# Antibody loops against an Anoxybacillus Asp23 family protein

The target, an Asp23 family protein from Anoxybacillus: MRRYDAACATVATVVMMCLKERLEVVSEESTVDVQFRGLDRCTVTIALVMKSSAPVVSVCKEVQKEIVEEIRILTPFIVEHVHLIVKKLILEKTNA

The starting Fv, its heavy (HC) and light (LC) chains each numbered sequentially: VH: EVQLVESGGGLVQPDGSLRLSCAVSGYSLYIGYSDNWIRQTPGKGLEWVASVNGVGQIYYNPSVKGRITISRDGSKNTFYLQMNSLRAEDTAVYYCAKFELIDFIWLSGVWGQGTLVTVSS VL: DIQLTQSPSSLSASVGDRVTITCRASKSIRLKGINFLNWYQQKPGRAPKLLIYAASNLQSGVPSRFSGSGSGTHFTLTISSLQPEDFATYYCQQSLGRLFTFGQGTKVEIK

A model of the two together, with the target as the first chain:
């Protein structure tokens, strides 16, 4: 029980660290779901909120790659899939 | 309280083989624990050799891969280091140690007292 | 592969001295704001003992005269007032990923 709850929290923490580093992502409005298969393999599903000016496809590909690599380095877990769903694009106020 | 005790060290000829054992009192299988072999020589100091965690994920130092194998017997609270094709540079004190993953960092916890392996010329 | 180089290789000091040991990594061992550098103390005939983790965090039960600092590739262990029980060999160790590396060690001897 505690081990499985902790495992999901650990993976989600790394995912949120990755999202928070991206200027194109509104991490505080994005959500992360982690589902385990067995003891050490997981699928990560992210409902992503992004700025409308972002190059969505390229940023999502970069985010997926970073998440897989960072979980491999920082945790004993293996990410099998990272699913990104762009939930919302928000307009950013310009400083002209 | 967890204790680790190494055994199986000794004198061996070059190109020979030797199996080290680490007996663990109070064994716990948890993915955030890993069982490690670390060796020490006067010339190179401490060198991590291999690890196995609670779900059986195994990692090797590239310098020893292919000659050295870590394994675990889950029924005996014991893990092993099989060393083949031994060379003079494998002469060292071999420690077993339990590491724990805490805040994304693998930290050493309990260590054994070490067993000496000597590869004579 | 990440190589760690300590300096000095050895030093002589008196009780009460301030001692500084450095560790340099061949590439950055900082990731997501965490510095993956730990410090160990080893006395003759004993296994190493963890002193400091993540560059600057003191392990439970370790005296407050020990401190660590640094980031990225340059790290320092400081003993603010050397005590008789501190004469030992000190190792830095990186724990980024699964391929751990130790420095060559620094022997601290009584003057």
């Amino acid at each position: 029980m505690r081990r499985y709850d902790a495992a999901c929290a650990t993976v989600a923490t790394v995912v949120m660290m990755c999202l928070k580093e991206r200027l194109e992502v509104v991490s505080e409005e994005s959500t992360v779901d982690v589902q385990f298969r067995g003891l050490d393999r997981c699928t990560v599903t992210i409902a992503l909120v992004m700025k409308s000016s972002a190059p969505v496809v390229s940023v999502c590909k970069e985010v997926q790659k970073e998440i897989v690599e960072e979980i491999r380095i920082l945790t004993p877990f293996i990410v099998e899939h990272v699913h990104l769903i762009v939930k919302k694009l928000i307009l950013e106020k310009t400083n002209a | 309280e967890v204790q680790l005790v190494e055994s199986g060290g000794g004198l061996v000829q070059p190109d020979g083989s030797l199996r080290l054992s680490c007996a663990v009192s109070g064994y716990s299988l948890y993915i955030g624990y890993s069982d490690n072999w670390i060796r020490q020589t006067p010339g190179k100091g401490l060198e991590w050799v291999a690890s196995v965690n609670g779900v059986g994920q195994i990692y090797y130092n590239p310098s020893v891969k292919g000659r050295i194998t870590i394994s675990r017997d889950g029924s005996k609270n014991t893990f092993y280091l099989q060393m083949n094709s031994l060379r003079a540079e494998d002469t060292a004190v071999y420690y077993c140690a339990k590491f724990e993953l805490i805040d994304f960092i693998w930290l050493s916890g309990v260590w054994g007292q070490g067993t000496l392996v000597t590869v004579s010329s | 592969d990440i190589q760690l180089t300590q300096s000095p290789s050895s030093l002589s000091a008196s009780v009460g001295d301030r001692v500084t040991i450095t560790c340099r990594a061949s590439k950055s061992i900082r990731l997501k704001g965490i510095n993956f550098l730990n410090w160990y103390q080893q006395k003759p005939g004993r296994a190493p003992k963890l002193l400091i983790y993540a560059a600057s965090n003191l392990q439970s039960g370790v005296p407050s005269r020990f401190s660590g600092s640094g980031s990225g590739t340059h790290f320092t262990l400081t003993i603010s007032s050397l005590q008789p029980e501190d004469f030992a060999t000190y190792y830095c160790q990186q724990s980024l990923g699964r391929l751990f590396t130790f420095g060559q060690g620094t022997k601290v001897e009584i003057k």

All structures and binding outcomes here are in silico predictions, not measurements.

## The loops facing the target's helices

In the starting design, HC Y30 rests on target R3, HC F104 on T13, V14, M17 and L74, and LC F36 on L74. Is binding lost with HC Y30→D + HC F104→W + LC F36→Q?

Prediction: Yes, it falls steeply, and no reliable pose emerges. A bulkier ring or polar glutamine may suit the greasy L74 patch poorly, but the replacements can't be judged separately.

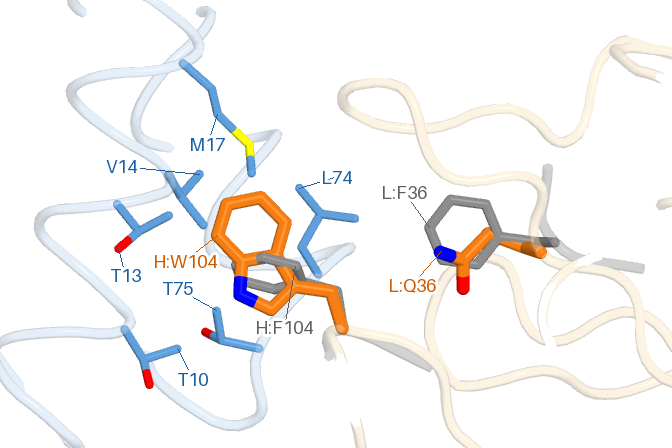
HC F104→W + LC F36→Q overlaid on the earlier pose near target V14, M17 and L74, with old side chains gray, new ones orange and target residues blue. Throughout, dashed lines are the polar contacts of just the one model drawn; the description keeps to bonds found in a majority of the models.

LC L31 lies against target E70, I73 and L74. Does changing it along with those same two HC contacts, in HC Y30→R + HC F104→Y + LC L31→R, favour binding or disfavour it?

Prediction: Strongly disfavours it. The placement becomes uncertain, perhaps because a hydroxyl and a charge land on largely nonpolar surface.

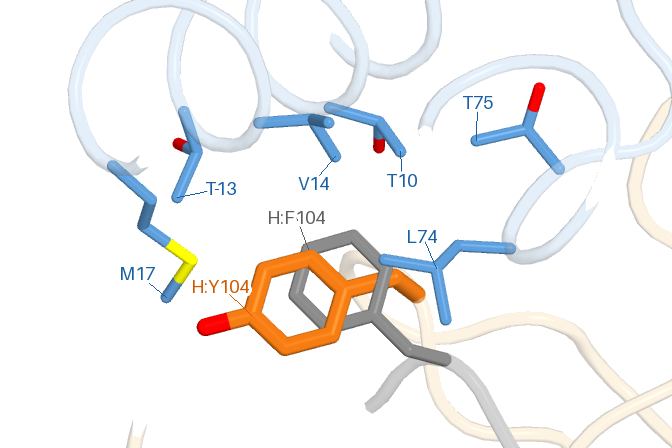
HC F104→Y near target T13, V14, M17 and L74.

## Around target D40, I73 and P76

HC I31 touches target D40, P76 and F77, HC N53 grazes P76, and LC L96 meets I73. Briefly: HC I31→L + HC N53→D + LC L96→I and binding?

Prediction: Impairs it badly. HC L31 trades D40 for L39, HC D53 makes no lasting contact, and LC I96 keeps I73. HC Q57 loses both its hydrogen bonds to the target and HC F104 loses V14, so small changes seem to unsettle the wider fit.

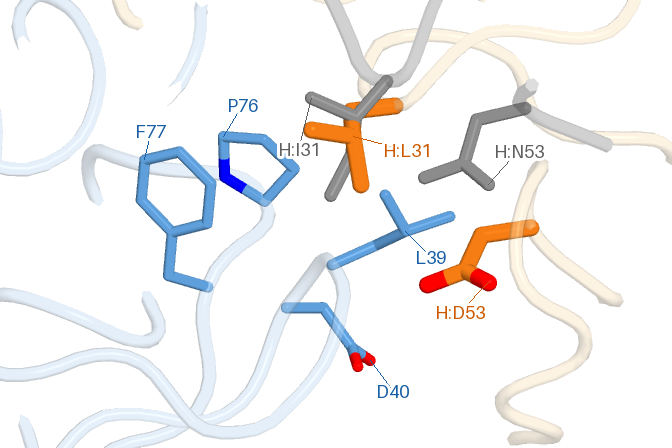
HC I31→L + HC N53→D near target L39, D40, P76 and F77.

HC Q57 hydrogen-bonds to target D40 and the P76 backbone, while LC L31 sits by I73 and L74. Does HC Q57→L + LC L31→W make the binder stick better?

Prediction: No, much worse, with no convincing pose. Leucine's side chain cannot form hydrogen bonds, and tryptophan may be too large.

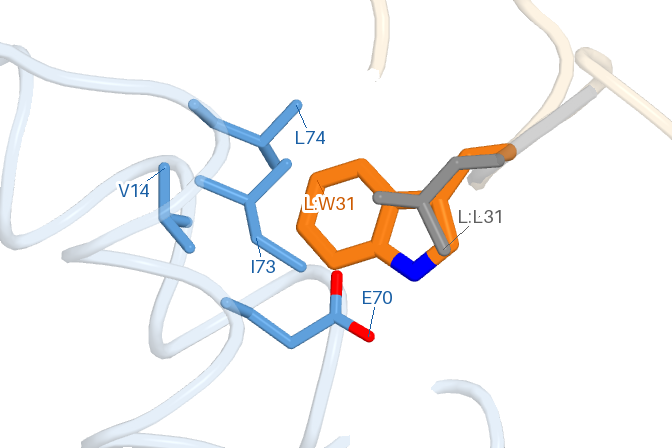
LC L31→W overlaid on the earlier pose near target E70, I73 and L74.

LC F36 has one target partner, L74. Is binding lost with LC F36→L?

Prediction: Yes, it declines. The leucine leaves L74 and only brushes I73, suggesting that the ring fills this space better.

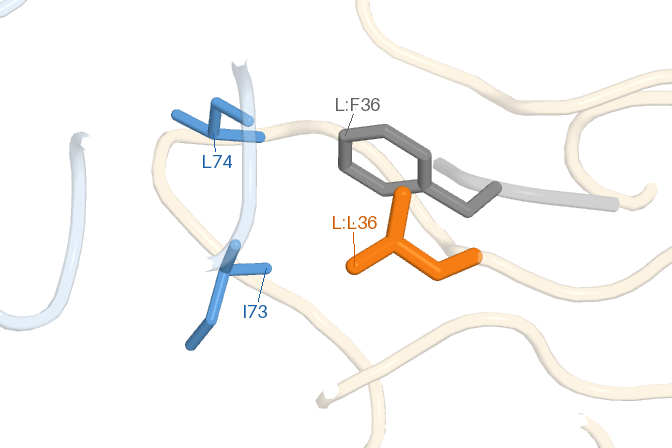
LC F36→L beside target I73 and L74.

LC F36 and LC L96 cover target L74 and I73, and LC R98 skims P76. Does LC F36→Y + LC L96→V + LC R98→Y favour binding or disfavour it?

Prediction: Heavily disfavours it. Without a dependable pose, the cause stays unclear.

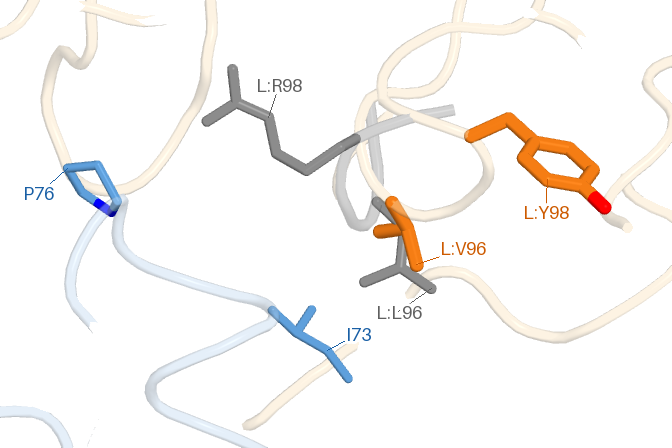
LC L96→V + LC R98→Y overlaid on the earlier pose near target I73 and P76.

HC Q57 supplies its two hydrogen bonds, and HC L101 leans on target T75 and P76. Briefly: HC Q57→I + HC L101→V and binding?

Prediction: Impairs it severely, leaving the pose unresolved. Isoleucine gives up those bonds, and valine shortens a nonpolar contact. Either could matter.

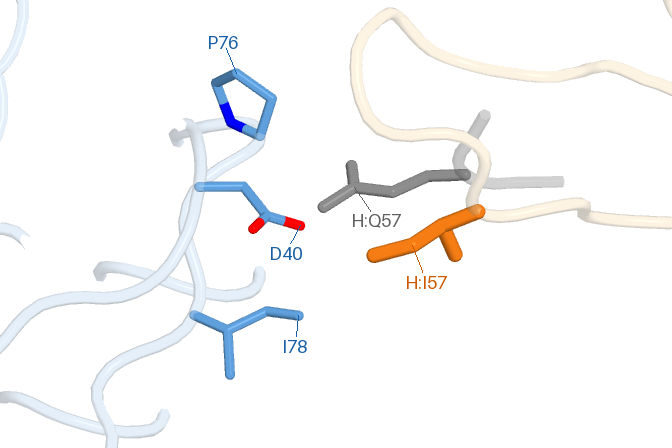
HC Q57→I overlaid on the earlier pose near target D40, P76 and I78.

HC Y30 contacts target R3, HC V55 contacts L39 and D40, and HC Q57 bonds to D40 and P76. Would HC Y30→Q + HC V55→D + HC Q57→F give a better grip?

Prediction: No, a weaker one. HC Q30 loses R3, HC D55 barely reaches D40, P76 and I78, and HC F57 packs against I78 without hydrogen bonds. An aspartate near target D40 may also be repelled.

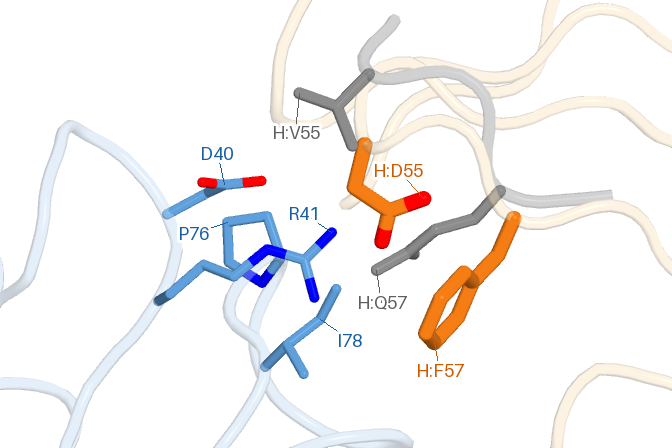
HC V55→D + HC Q57→F near target D40, P76 and I78, with the old binder overlaid on the new pose.

## The first loop of each chain

LC K32 touches target M17 and C18 and forms salt bridges with E21, E66 and E70. HC I31 sits by P76 and F77, and LC F36 by L74. Is binding lost with HC I31→L + LC K32→D + LC F36→V?

Prediction: Yes, dramatically, and no pose is trustworthy. An acid facing three glutamates is a likely contributor, though it isn't tested alone.

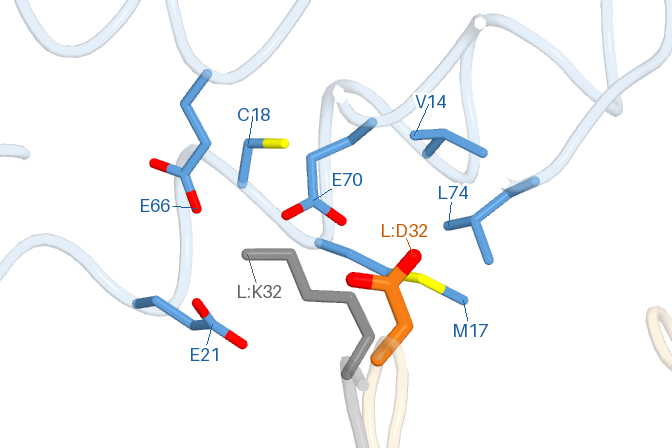
LC K32→D overlaid on the earlier pose near target E21, E66 and E70.

HC I31 meets target D40, P76 and F77, HC G32 has no stable contact, and HC N53 just reaches P76. Does HC I31→P + HC G32→F + HC N53→Q favour binding or disfavour it?

Prediction: Favours it, and this design becomes the current lead. HC P31 keeps F77, HC F32 settles onto A6, T10 and F77, and HC Q53 makes no steady contact. LC R98 gains a hydrogen bond to the target's R72 backbone, while HC Q57 loses its bond to D40. The ring plausibly fills unused space, and proline may stiffen the loop.

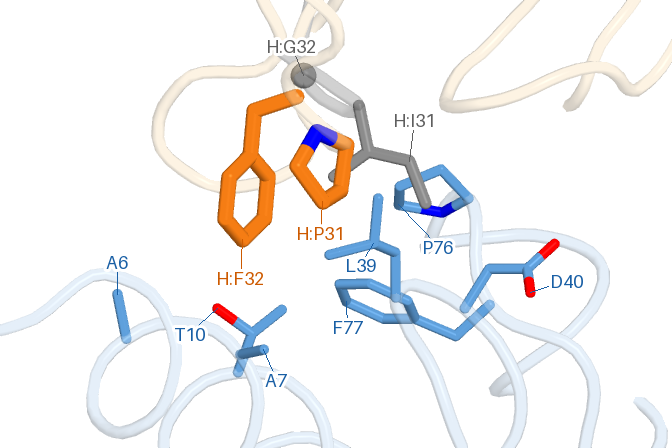
HC I31→P + HC G32→F near target A6, A7, T10 and F77.

## Both sides of target F77

In the current lead, HC V55 touches target L39 and D40, and HC Q57 bonds only to the P76 backbone. Briefly: HC V55→T + HC Q57→H and binding?

Prediction: Improves it, so both replacements join the current lead. HC T55 rests on D40. HC H57 hydrogen-bonds to both D40 and the P76 backbone and packs against I78. Histidine seems to combine polar bonding with a ring's packing, though threonine may share the credit.

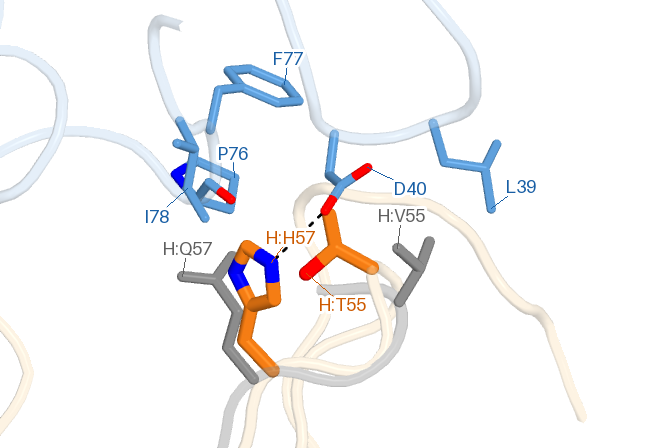
HC V55→T + HC Q57→H near target D40, P76 and I78.

HC F32 now spans target A6, A7, T10, P76 and F77. Does HC F32→L help the binder hold on?

Prediction: No, binding worsens. Leucine keeps A6, P76 and F77 but misses A7 and T10, apparently too small to cover the patch.

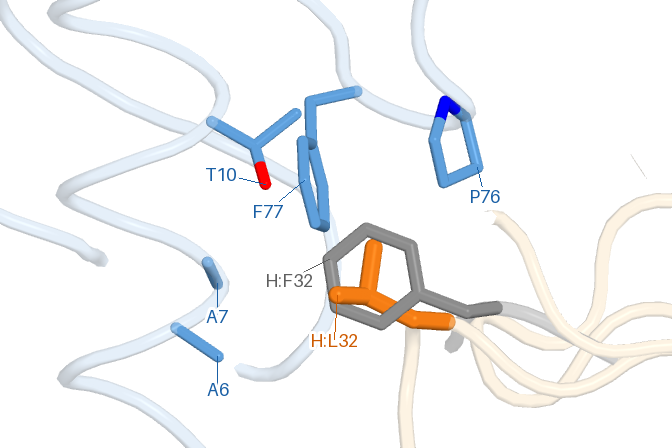
HC F32→L near target A6, A7, T10, P76 and F77.

## The acidic patch and the target's first helix

LC K32 pairs with target E21 and E66, and LC F36 lies on L74. Is binding lost with LC K32→M + LC F36→L?

Prediction: Yes, it weakens. LC M32 packs against M17, C18 and E21 but forms no salt bridges, while LC L36 keeps L74. Losing the charge probably hurts, but LC F36→L was already unfavourable alone.

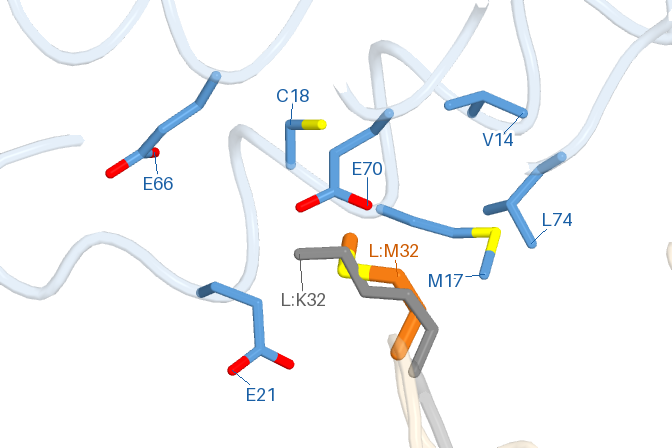
LC K32→M near target M17, C18, E21 and E66.

HC F32 links target A6, A7 and T10 with P76 and F77. Does HC F32→N favour binding or disfavour it?

Prediction: Sharply disfavours it. Asparagine keeps only a glancing contact with P76. Together with the milder loss from leucine, this suggests that both size and nonpolar character matter.

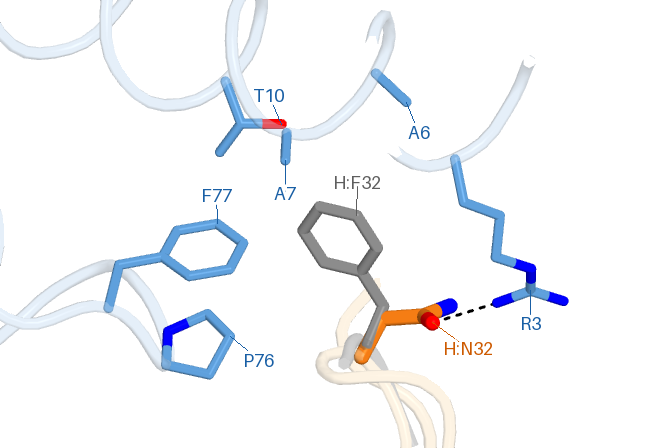
HC F32→N near target A6, T10, P76 and F77.

## From target R72 to P76, and the nearby glutamates

LC I34 has no persistent contact, and LC L96 grazes target I73. LC R98 packs against R72 and bonds to its backbone, bringing two positive charges close. Briefly: LC I34→V + LC L96→F + LC R98→Y and binding?

Prediction: Impairs it. LC V34 stays clear, LC F96 packs against I73, and LC Y98 touches R72 without the hydrogen bond. That loss, with HC F32 leaving A7 and HC F104 leaving T13, may outweigh relief of the repulsion.

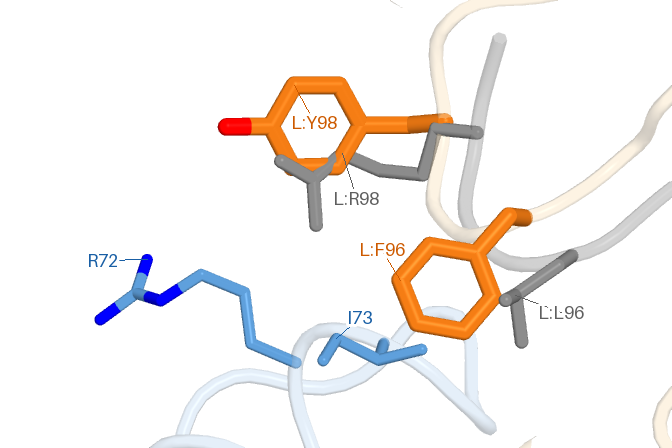
LC L96→F + LC R98→Y beside target R72 and I73.

HC L101 touches target P76, while LC I34 has no regular partner. Would HC L101→Y + LC I34→W tighten the complex?

Prediction: No, binding gets worse. HC Y101 reaches T10, L74, T75 and P76 and bonds to the L74 backbone, while LC W34 finds no partner. HC F32 loses T10, possibly to crowding, but the contacts don't fully explain the decline.

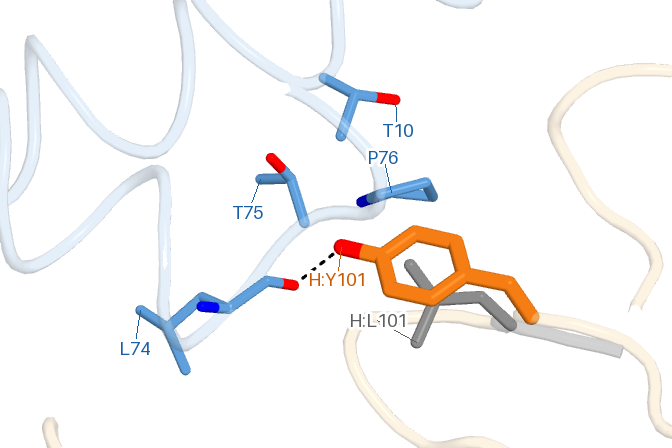
HC L101→Y near target T10, L74, T75 and P76.

LC K32 makes salt bridges with target E21 and E66. Is binding lost with LC K32→R?

Prediction: No, it's roughly preserved, and the current lead keeps its lysine. Arginine bridges to E66 and E70 instead, suggesting that either positive side chain can serve this cluster.

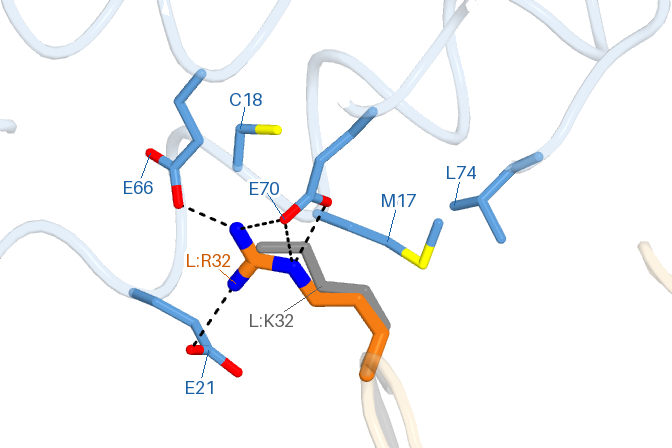
LC K32→R near target E21, E66 and E70.

LC R98 bonds to the backbone of target R72, close to that residue's like charge. Does LC R98→H favour binding or disfavour it?

Prediction: Favours it, and the replacement is kept. Histidine hydrogen-bonds to the backbones of both R72 and T75. Being mostly neutral, it probably also eases the repulsion.

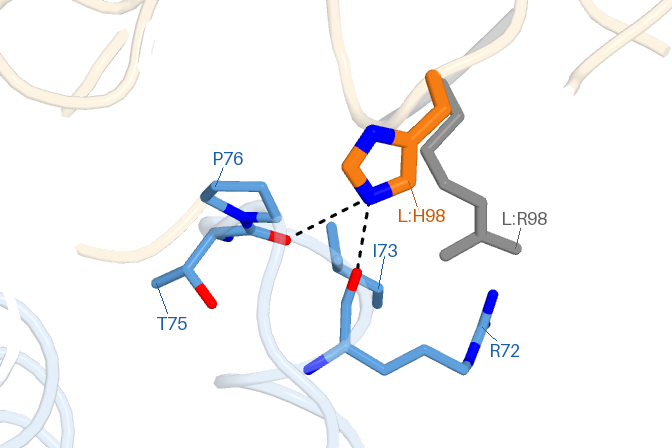
LC R98→H near target R72 and T75.

## The whole interface

The best design carries HC I31→P + HC G32→F + HC N53→Q + HC V55→T + HC Q57→H + LC R98→H. It has a confidently modelled interface and is predicted to bind far better than the start.

Its sequence: VH: EVQLVESGGGLVQPDGSLRLSCAVSGYSLYPFYSDNWIRQTPGKGLEWVASVQGTGHIYYNPSVKGRITISRDGSKNTFYLQMNSLRAEDTAVYYCAKFELIDFIWLSGVWGQGTLVTVSS VL: DIQLTQSPSSLSASVGDRVTITCRASKSIRLKGINFLNWYQQKPGRAPKLLIYAASNLQSGVPSRFSGSGSGTHFTLTISSLQPEDFATYYCQQSLGHLFTFGQGTKVEIK

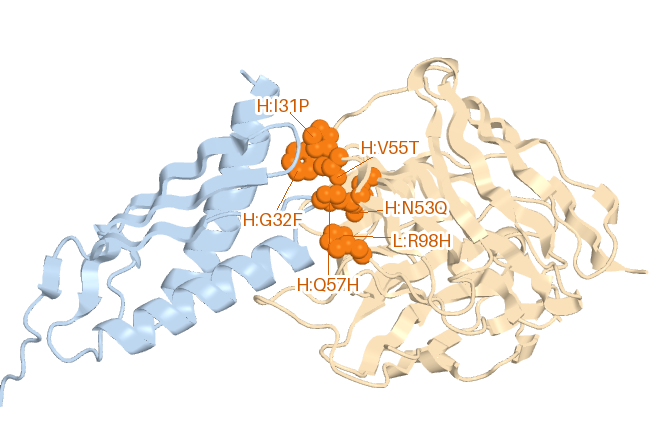
The final complex, with the target pale blue, the binder pale orange and side chains that differ from the start as orange spheres.

The predictions favour a large nonpolar ring at HC 32, covering target A6, A7, T10, P76 and F77. They also favour phenylalanine at LC 36 against L74. HC F104 and LC L31 complete that nonpolar patch and seem worth keeping, although neither is changed alone.

At the polar sites, they favour histidine at HC 57 for target D40 and the P76 backbone, alongside HC T55, and histidine at LC 98 for the R72 and T75 backbones. Lysine or arginine suits LC 32, facing E21, E66 and E70.

They argue against smaller or polar side chains at HC 32 and leucine at LC 36. On the evidence of combined replacements, they also discourage acids near the target's acidic residues and side chains that give up the hydrogen bonds at HC 57 or LC 98.